The target was the ribonuclease P protein component from Sphingomonadales.

Target sequence: MSDEAHLSAEQSRAQTPARISYPVCDPGWPQNSGSPSGSQPQETVCISVLKRRADFLAANRGKRVPMPGFILLVYARNDGNSAMRVGYTVTKKTGNAVVRNRIKRRFRALVRSLLPKGGIAGADHILIGRRAAYNGNYDDLMRQLSKALARMRR

Starting binder sequence: SALALYRMAEAAWDEFLRLRASGRASDEELARPLISARLLVNILMNPDFDPDEDDTEEDRRIVGSGAAQRRLSYIFEEVDRQFDPIIARTYQ

Here is the predicted structure of the unmutated complex.
Amino acid sequence: MSDEAHLSAEQSRAQTPARISYPVCDPGWPQNSGSPSGSQPQETVCISVLKRRADFLAANRGKRVPMPGFILLVYARNDGNSAMRVGYTVTKKTGNAVVRNRIKRRFRALVRSLLPKGGIAGADHILIGRRAAYNGNYDDLMRQLSKALARMRR
Amino acid sequence: SALALYRMAEAAWDEFLRLRASGRASDEELARPLISARLLVNILMNPDFDPDEDDTEEDRRIVGSGAAQRRLSYIFEEVDRQFDPIIARTYQ
């Protein structure tokens, strides 16, 4: 989604795409060019990844749903931008780098599956990792996130 | 700053303790300060976050001290333990 690798809220269907890449698209975004289009599911939704400490802190004011594998925070930004953003945080007390990276990888897969259709527009979503996400059943983690997102929509 | 976040984590844990001692707080009310404390500990102990430009060397040293790190670890472990029964009652 080169035309949507950006932006700017503007790369929604009617608008223009991300550029400086505020949205960080998940793997499989169309780098484009020459490839048979559509062959990859071109449902790439660019969901920006939060990295700043201040953005994680702001989410402390949002709605929260604890689950066995994670805690979900959702903070409606009310900034006129419909883009979704996501952050992942796993403290070093949860495990070493291998453990933490696996948890984050599992969370990225869950988010790729569930946020495009079930996320909250204009909101920041934080997944706070818990130890159970390391070895928990992946389908159960998926059910947990689906349930947590459904609670956030109410 | 890191020191302010550390103070906020302690305050959230203290708020949980006050609510629990009251004997009247619902699971939702108990969960709120626990989740705040857990987020703050995650921010402070997450190696992926760069220092804030507002952090002074002194504040980073204070929070990085052995005493502060032991306190953060204590809060992390206690918050996690207090979550288990709340989640068991609400998640099923």

All structures and binding changes here were predicted by a computational model, not measured.

The first mutant was Leu5Phe + Phe49Tyr. In the starting binder, the initial incumbent, Leu5 in helix 1 lay against target Arg53 and Leu57, and loop residue Phe49 against target Phe56. The mutant was expected to bind less avidly than the incumbent and was dropped. Phe5 kept the same partners, while Tyr49 added packing with target Arg53 and Thr89 and hydrogen bonds to Thr89 and the Tyr88 backbone. Elsewhere, binder Ile35 left target Pro66, and binder Arg38 lost its hydrogen bond to the target Gly129 backbone. The extra bulk may have shifted helix 2, though neither edit could be blamed alone.

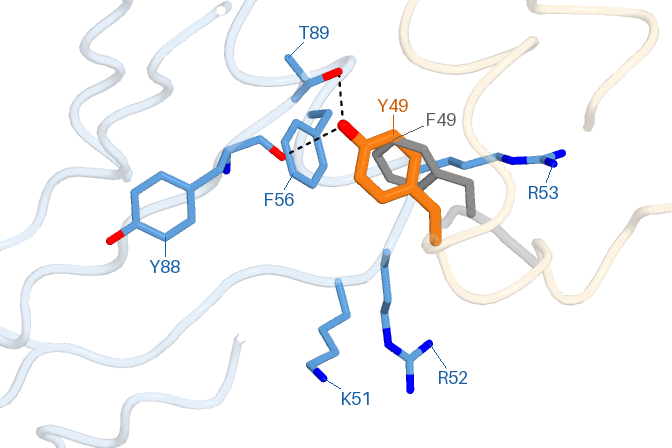
Phe49Tyr near target Arg53, Phe56, Tyr88 and Thr89, with the old side chain gray, the new one orange and target residues blue. In every panel, a dashed line is a polar contact in that particular model; a bond that most other predictions lack is treated as absent in the text.

Asp55Gln neutralized a binder loop residue that formed a salt bridge with target Arg53. The edit made little difference to predicted binding and was not kept. Gln55 had no lasting contact with the target, which suggested that the bridge had contributed little, as is common for ion pairs exposed to water.

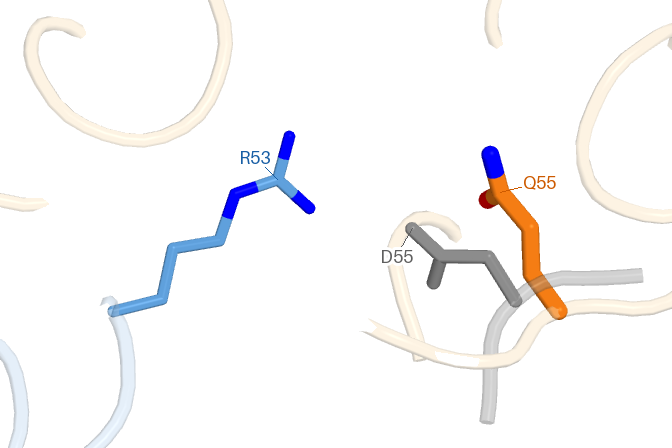
Asp55Gln beside target Arg53.

In helix 2, Arg32Trp replaced an arginine whose backbone hydrogen-bonded to target Arg64 and whose positive charge lay near that residue's own. So edited, the binder was predicted to bind about as strongly, and Arg32 stayed. The tryptophan preserved the hydrogen bond and rested against Arg64. Trading the like charge for packing apparently offered no net benefit.

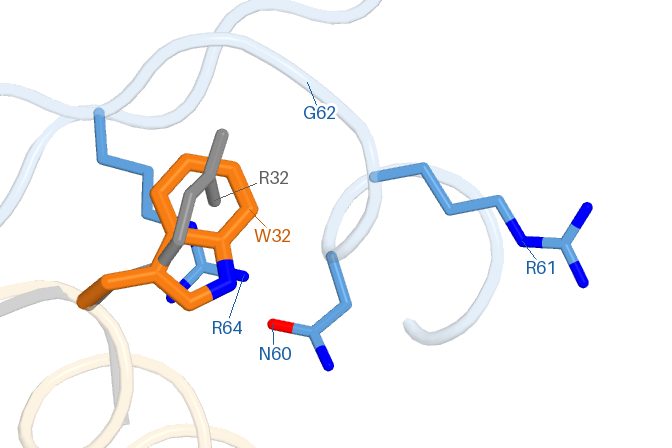
Arg32Trp with target Asn60, Arg61, Gly62 and Arg64.

Asn46Asp changed the loop residue just after helix 2, where the asparagine hydrogen-bonded to target Thr89. Modelled binding improved, and the mutant became the incumbent. Asp46 retained that bond, packed against target Val90, hydrogen-bonded to its backbone and formed a salt bridge with target Lys104. Aspartate has nearly the shape of asparagine, so it probably supplied a complementary charge without disturbing the fit.

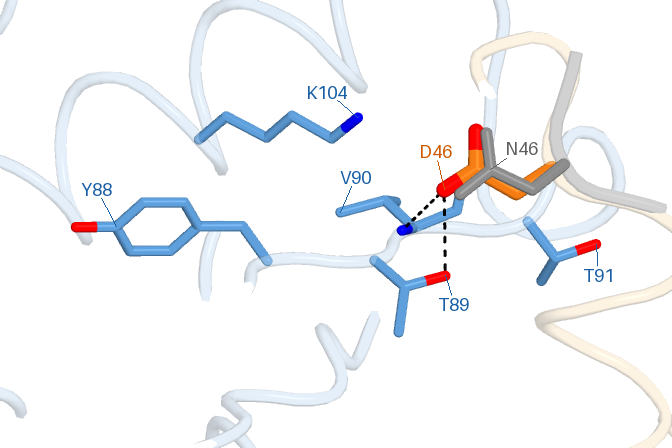
Asn46Asp with target Thr89, Val90 and Lys104.

Asp52Phe put an aromatic ring at a binder loop position that only grazed target Arg53. In the predictions this form performed on a par with the incumbent, and it was set aside. Phe52 lay against Arg53, as aromatic rings often do with arginine, but the gain may have been offset by losing a negative charge near a basic surface.

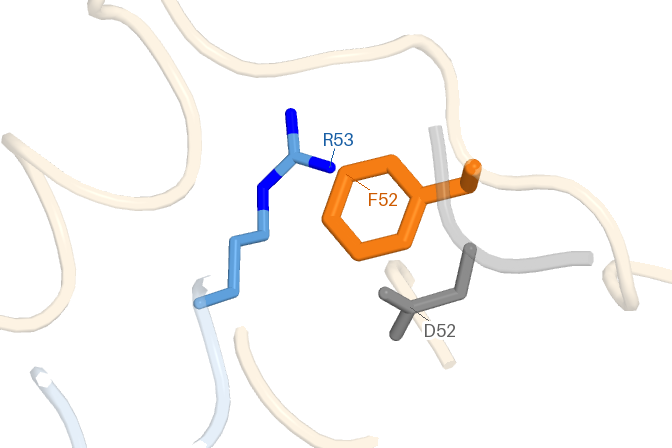
Asp52Phe next to target Arg53.

Gln92Thr altered the binder's last residue, which made only glancing contact with target Lys147. The mutant was expected to bind about as avidly as the incumbent and was not adopted. The threonine was just as loosely engaged, so this terminal side chain probably mattered little.

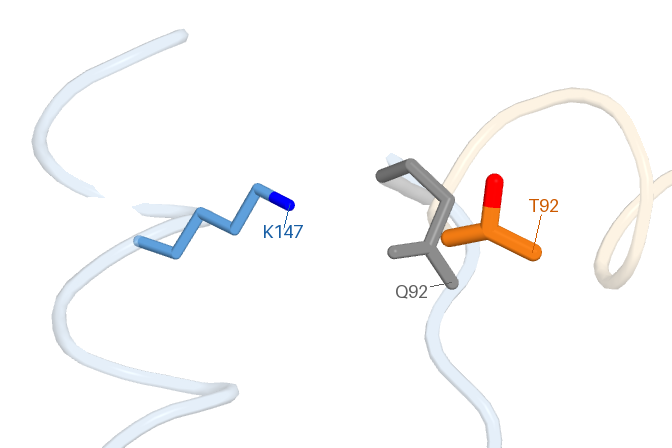
Gln92Thr near target Lys147.

Arg38Tyr + Phe76Ser edited helices 2 and 4 together. Binder Arg38 packed against target Ile71 and Ile128, hydrogen-bonded to the Gly129 backbone and sat near the like charge of Arg130; binder Phe76 touched target Thr91 and Lys93. The pair left computed binding about where it was, and neither edit was kept. Tyr38 reproduced the arginine's packing and hydrogen bond without its charge, while Ser76 reached Lys93 but not Thr91. Binder Asn42 also switched a hydrogen bond from the backbone of target Thr89 to that of Thr91. The edits could have been individually neutral or could have cancelled out.

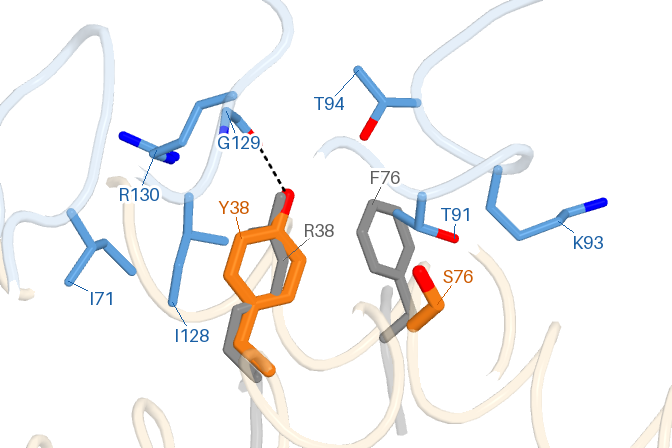
Arg38Tyr + Phe76Ser with target Ile71, Thr91, Lys93, Ile128, Gly129 and Arg130.

Asp50Leu replaced a binder loop aspartate that scarcely reached target Arg53. With this edit the binder was predicted to hold the target about as strongly, and the incumbent stood. Leu50 remained at the margin, seemingly with no hydrophobic surface to bury itself against.

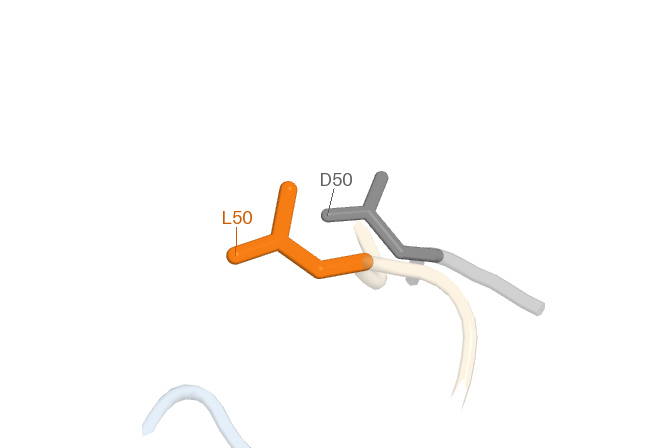
Asp50Leu, with no target residue near enough to be drawn.

Met45Glu came at the end of helix 2, where the methionine lay along target Lys92 and Lys93 and shared a backbone-to-backbone hydrogen bond with Lys92. Predicted binding held steady, so Met45 remained. Glu45 formed a salt bridge with Lys93 and a hydrogen bond to target Thr91 but gave up the Lys92 contacts, plausibly an even exchange.

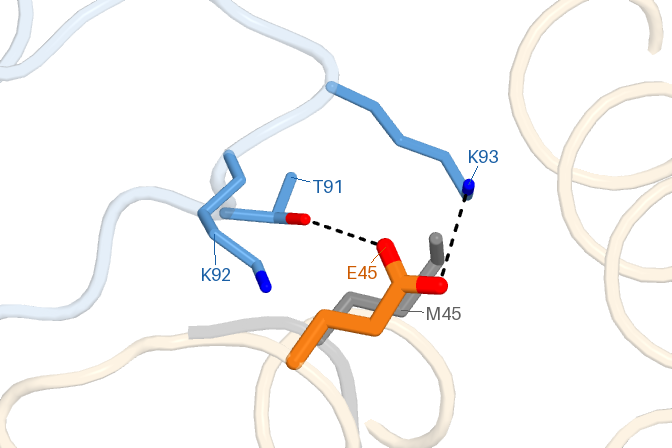
Met45Glu beside target Thr91, Lys92 and Lys93.

Phe49Ile + Phe76His replaced two binder phenylalanines. In the incumbent, Phe49 in the loop touched target Lys51, Arg52, Arg53, Phe56 and Thr89, and Phe76 in helix 4 touched target Thr91 and Lys93. This form performed better in the model and became the incumbent, carrying both edits forward. Ile49 covered a smaller patch, Arg53 and Phe56, while His76 kept the old ring's packing partners and added hydrogen bonds to target Thr91 and Thr94. A polar ring may have suited those threonines, and a compact side chain may have let the loop settle, but neither edit was tested alone.

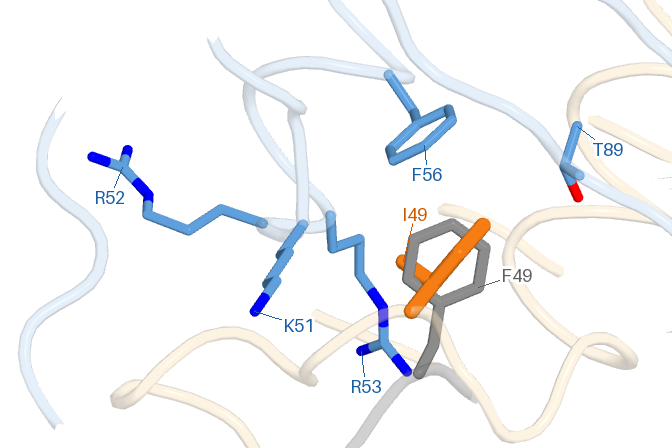
Phe49Ile with target Lys51, Arg52, Arg53, Phe56 and Thr89.

Asp50Glu lengthened a binder loop residue that by then rested on target Lys51 and made backbone-to-backbone hydrogen bonds with Lys51 and Arg53. The mutant was expected to bind with much the same avidity as the incumbent and was passed over. Glu50 made the same contacts. Together with the leucine result, this suggested that the choice of side chain counted for little here.

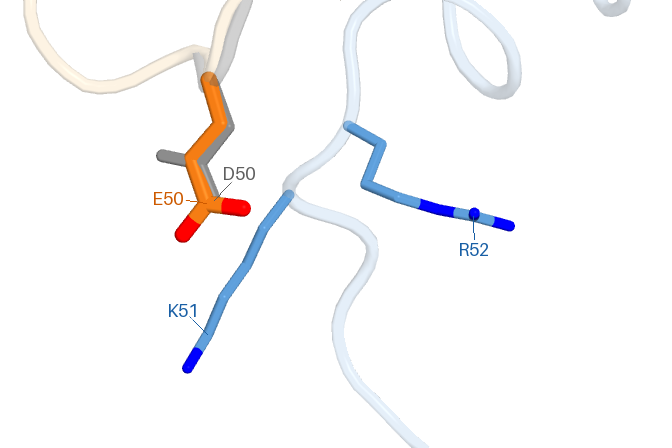
Asp50Glu near target Lys51 and Arg52.

Phe83Leu trimmed a helix 4 residue that sat against target Pro66 and Ile71. The edit improved predicted binding and was taken into the incumbent. Leu83 touched the same residues. Elsewhere, contact with target Leu73 passed from binder Leu39 to Ile35, and binder His76 lost its hydrogen bond to target Thr94. The smaller side chain may have let the helices seat more comfortably on this hydrophobic patch, although the contacts did not clearly explain the gain.

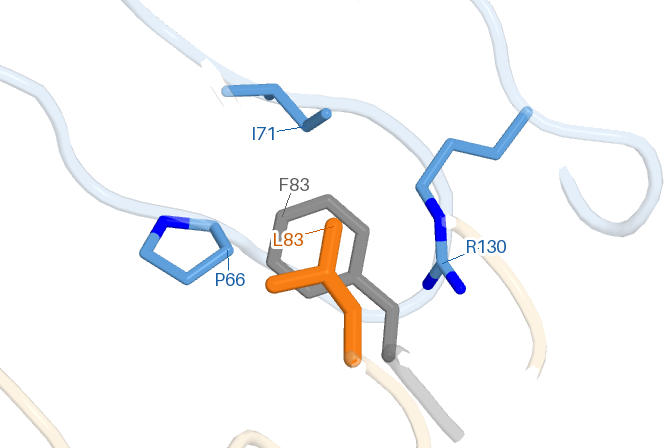
Phe83Leu with target Pro66, Ile71 and Arg130.

Asp80Glu extended a helix 4 aspartate that engaged target Arg130 through a salt bridge and a hydrogen bond from its own backbone. Edited this way, the binder was computed to bind about as strongly, and Asp80 was retained. Glu80 kept the salt bridge but not the hydrogen bond, and binder His76 regained its bond to target Thr94. Either acid appeared able to pair with the long, flexible arginine.

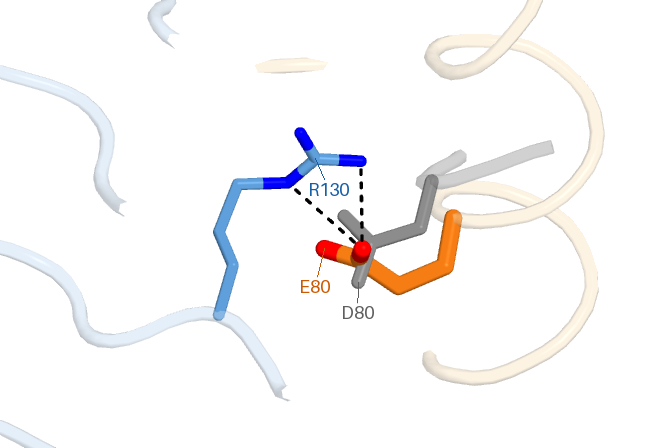
Asp80Glu beside target Arg130.

Asn42Ser shortened a helix 2 residue that hydrogen-bonded to both the side chain and backbone of target Thr89 and packed against Thr89 and Thr91. Modelled binding stayed roughly level, and the edit was not carried forward. Ser42 kept only the packing with Thr89. The asparagine's hydrogen bonds thus seemed dispensable, perhaps because they did little more than replace bonds to water.

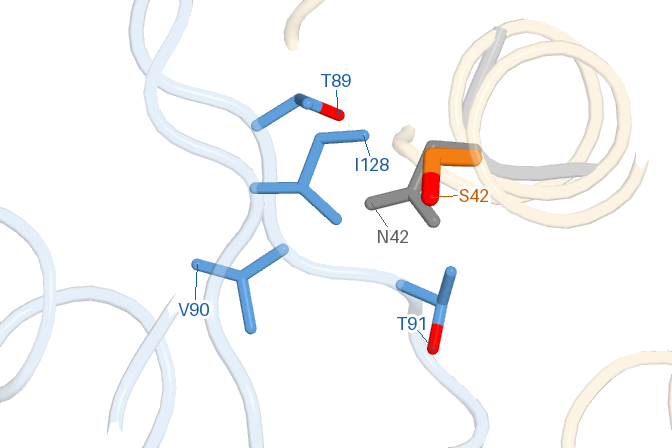
Asn42Ser with target Thr89, Val90, Thr91 and Ile128.

Ile87Val removed a methyl group from a helix 4 residue that contacted target Pro66, Met67 and Pro68. The valine form was predicted to perform on a par with the incumbent, which kept Ile87. Val87 reached the same residues, so the smaller branched side chain was apparently enough for this nonpolar stretch.

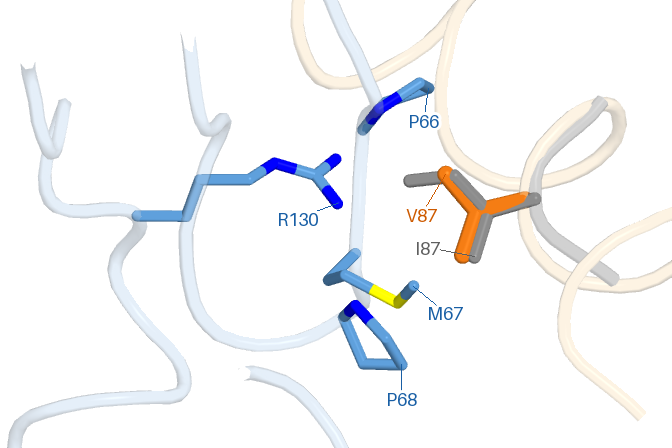
Ile87Val near target Pro66, Met67 and Pro68.

Asn42Phe returned to the helix 2 asparagine that hydrogen-bonded to target Thr89 and lay against Thr89 and Thr91. This binder was expected to bind less avidly than the incumbent and was dropped. Phe42 packed against target Thr89, Val90, Thr91 and Ile128 without hydrogen bonding, and binder Met45 lost its packing and backbone bond with target Lys92. Serine had shed the same Thr89 hydrogen bonds at no evident cost, so the likelier cause was a bulky ring crowding a partly polar site and displacing its neighbours.

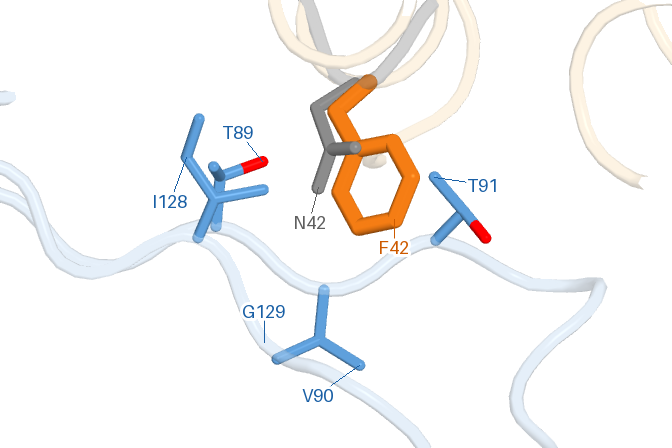
Asn42Phe with target Thr89, Val90, Thr91, Ile128 and Gly129.

Leu39Phe + Met45Asp combined two edits in helix 2. Binder Leu39 touched target Asn60 and Ile128, while binder Met45 touched target Thr91 and Lys92 and shared a backbone hydrogen bond with Lys92. The combination hardly moved predicted binding and was not adopted. Phe39 additionally reached target Phe56, Ala59, Leu73 and Ile126, and Asp45 hydrogen-bonded to the backbones of target Lys92 and Lys93 and formed a salt bridge with Lys93. However, binder Ile35, Arg38 and Pro47 lost contact with target Leu73, Ile71 and Arg100, respectively, which may have offset the gains.

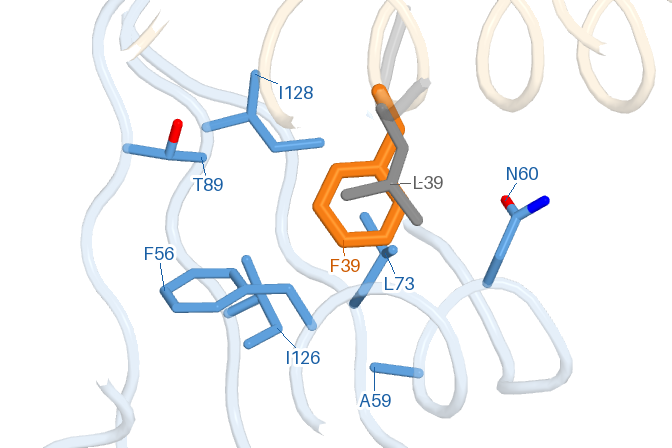
Leu39Phe with target Phe56, Ala59, Asn60, Leu73, Ile126 and Ile128.

The best design overall carried Asn46Asp + Phe49Ile + Phe76His + Phe83Leu. It was predicted to bind far better than the starting binder, and its interface was modelled with confidence.

Final binder sequence: SALALYRMAEAAWDEFLRLRASGRASDEELARPLISARLLVNILMDPDIDPDEDDTEEDRRIVGSGAAQRRLSYIHEEVDRQLDPIIARTYQ

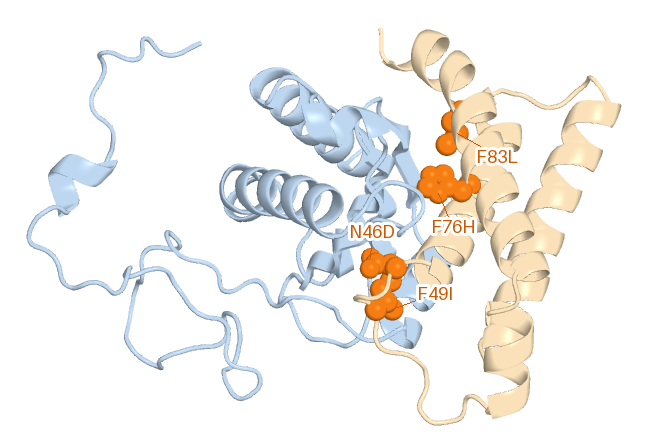
The whole final complex, with the target pale blue, the binder pale orange and the side chains that differ from the start as orange spheres.

Taken together, the predictions favored a binder that covered the target's nonpolar patches with moderately sized side chains and met its basic residues with acids. Binder Ile35, Leu39, Leu83, Ile87 and Tyr91 covered the target surface formed by Pro66, Met67, Pro68, Ile71, Leu73 and Ile128, with leucine preferred to phenylalanine at 83 and valine tolerated at 87. Binder Leu5, Ile43 and Ile49 covered the target helix bearing Arg53, Phe56 and Leu57. The clearest polar preference was for aspartate at binder position 46, facing target Thr89, Val90 and Lys104. Binder Asp48, Glu77, Asp80 and Asp84 supplied further salt bridges. Histidine at binder position 76, beside target Thr91 and Lys93, was favored in combination with isoleucine at 49.

The predictions disfavored phenylalanine at binder position 42, where a small polar residue sufficed, and the joint enlargement to Phe5 and Tyr49. They were indifferent to the substitutions tried at binder positions 32, 50, 52, 55 and 92, and gave no reward for new salt bridges at 45 that came with the loss of other contacts.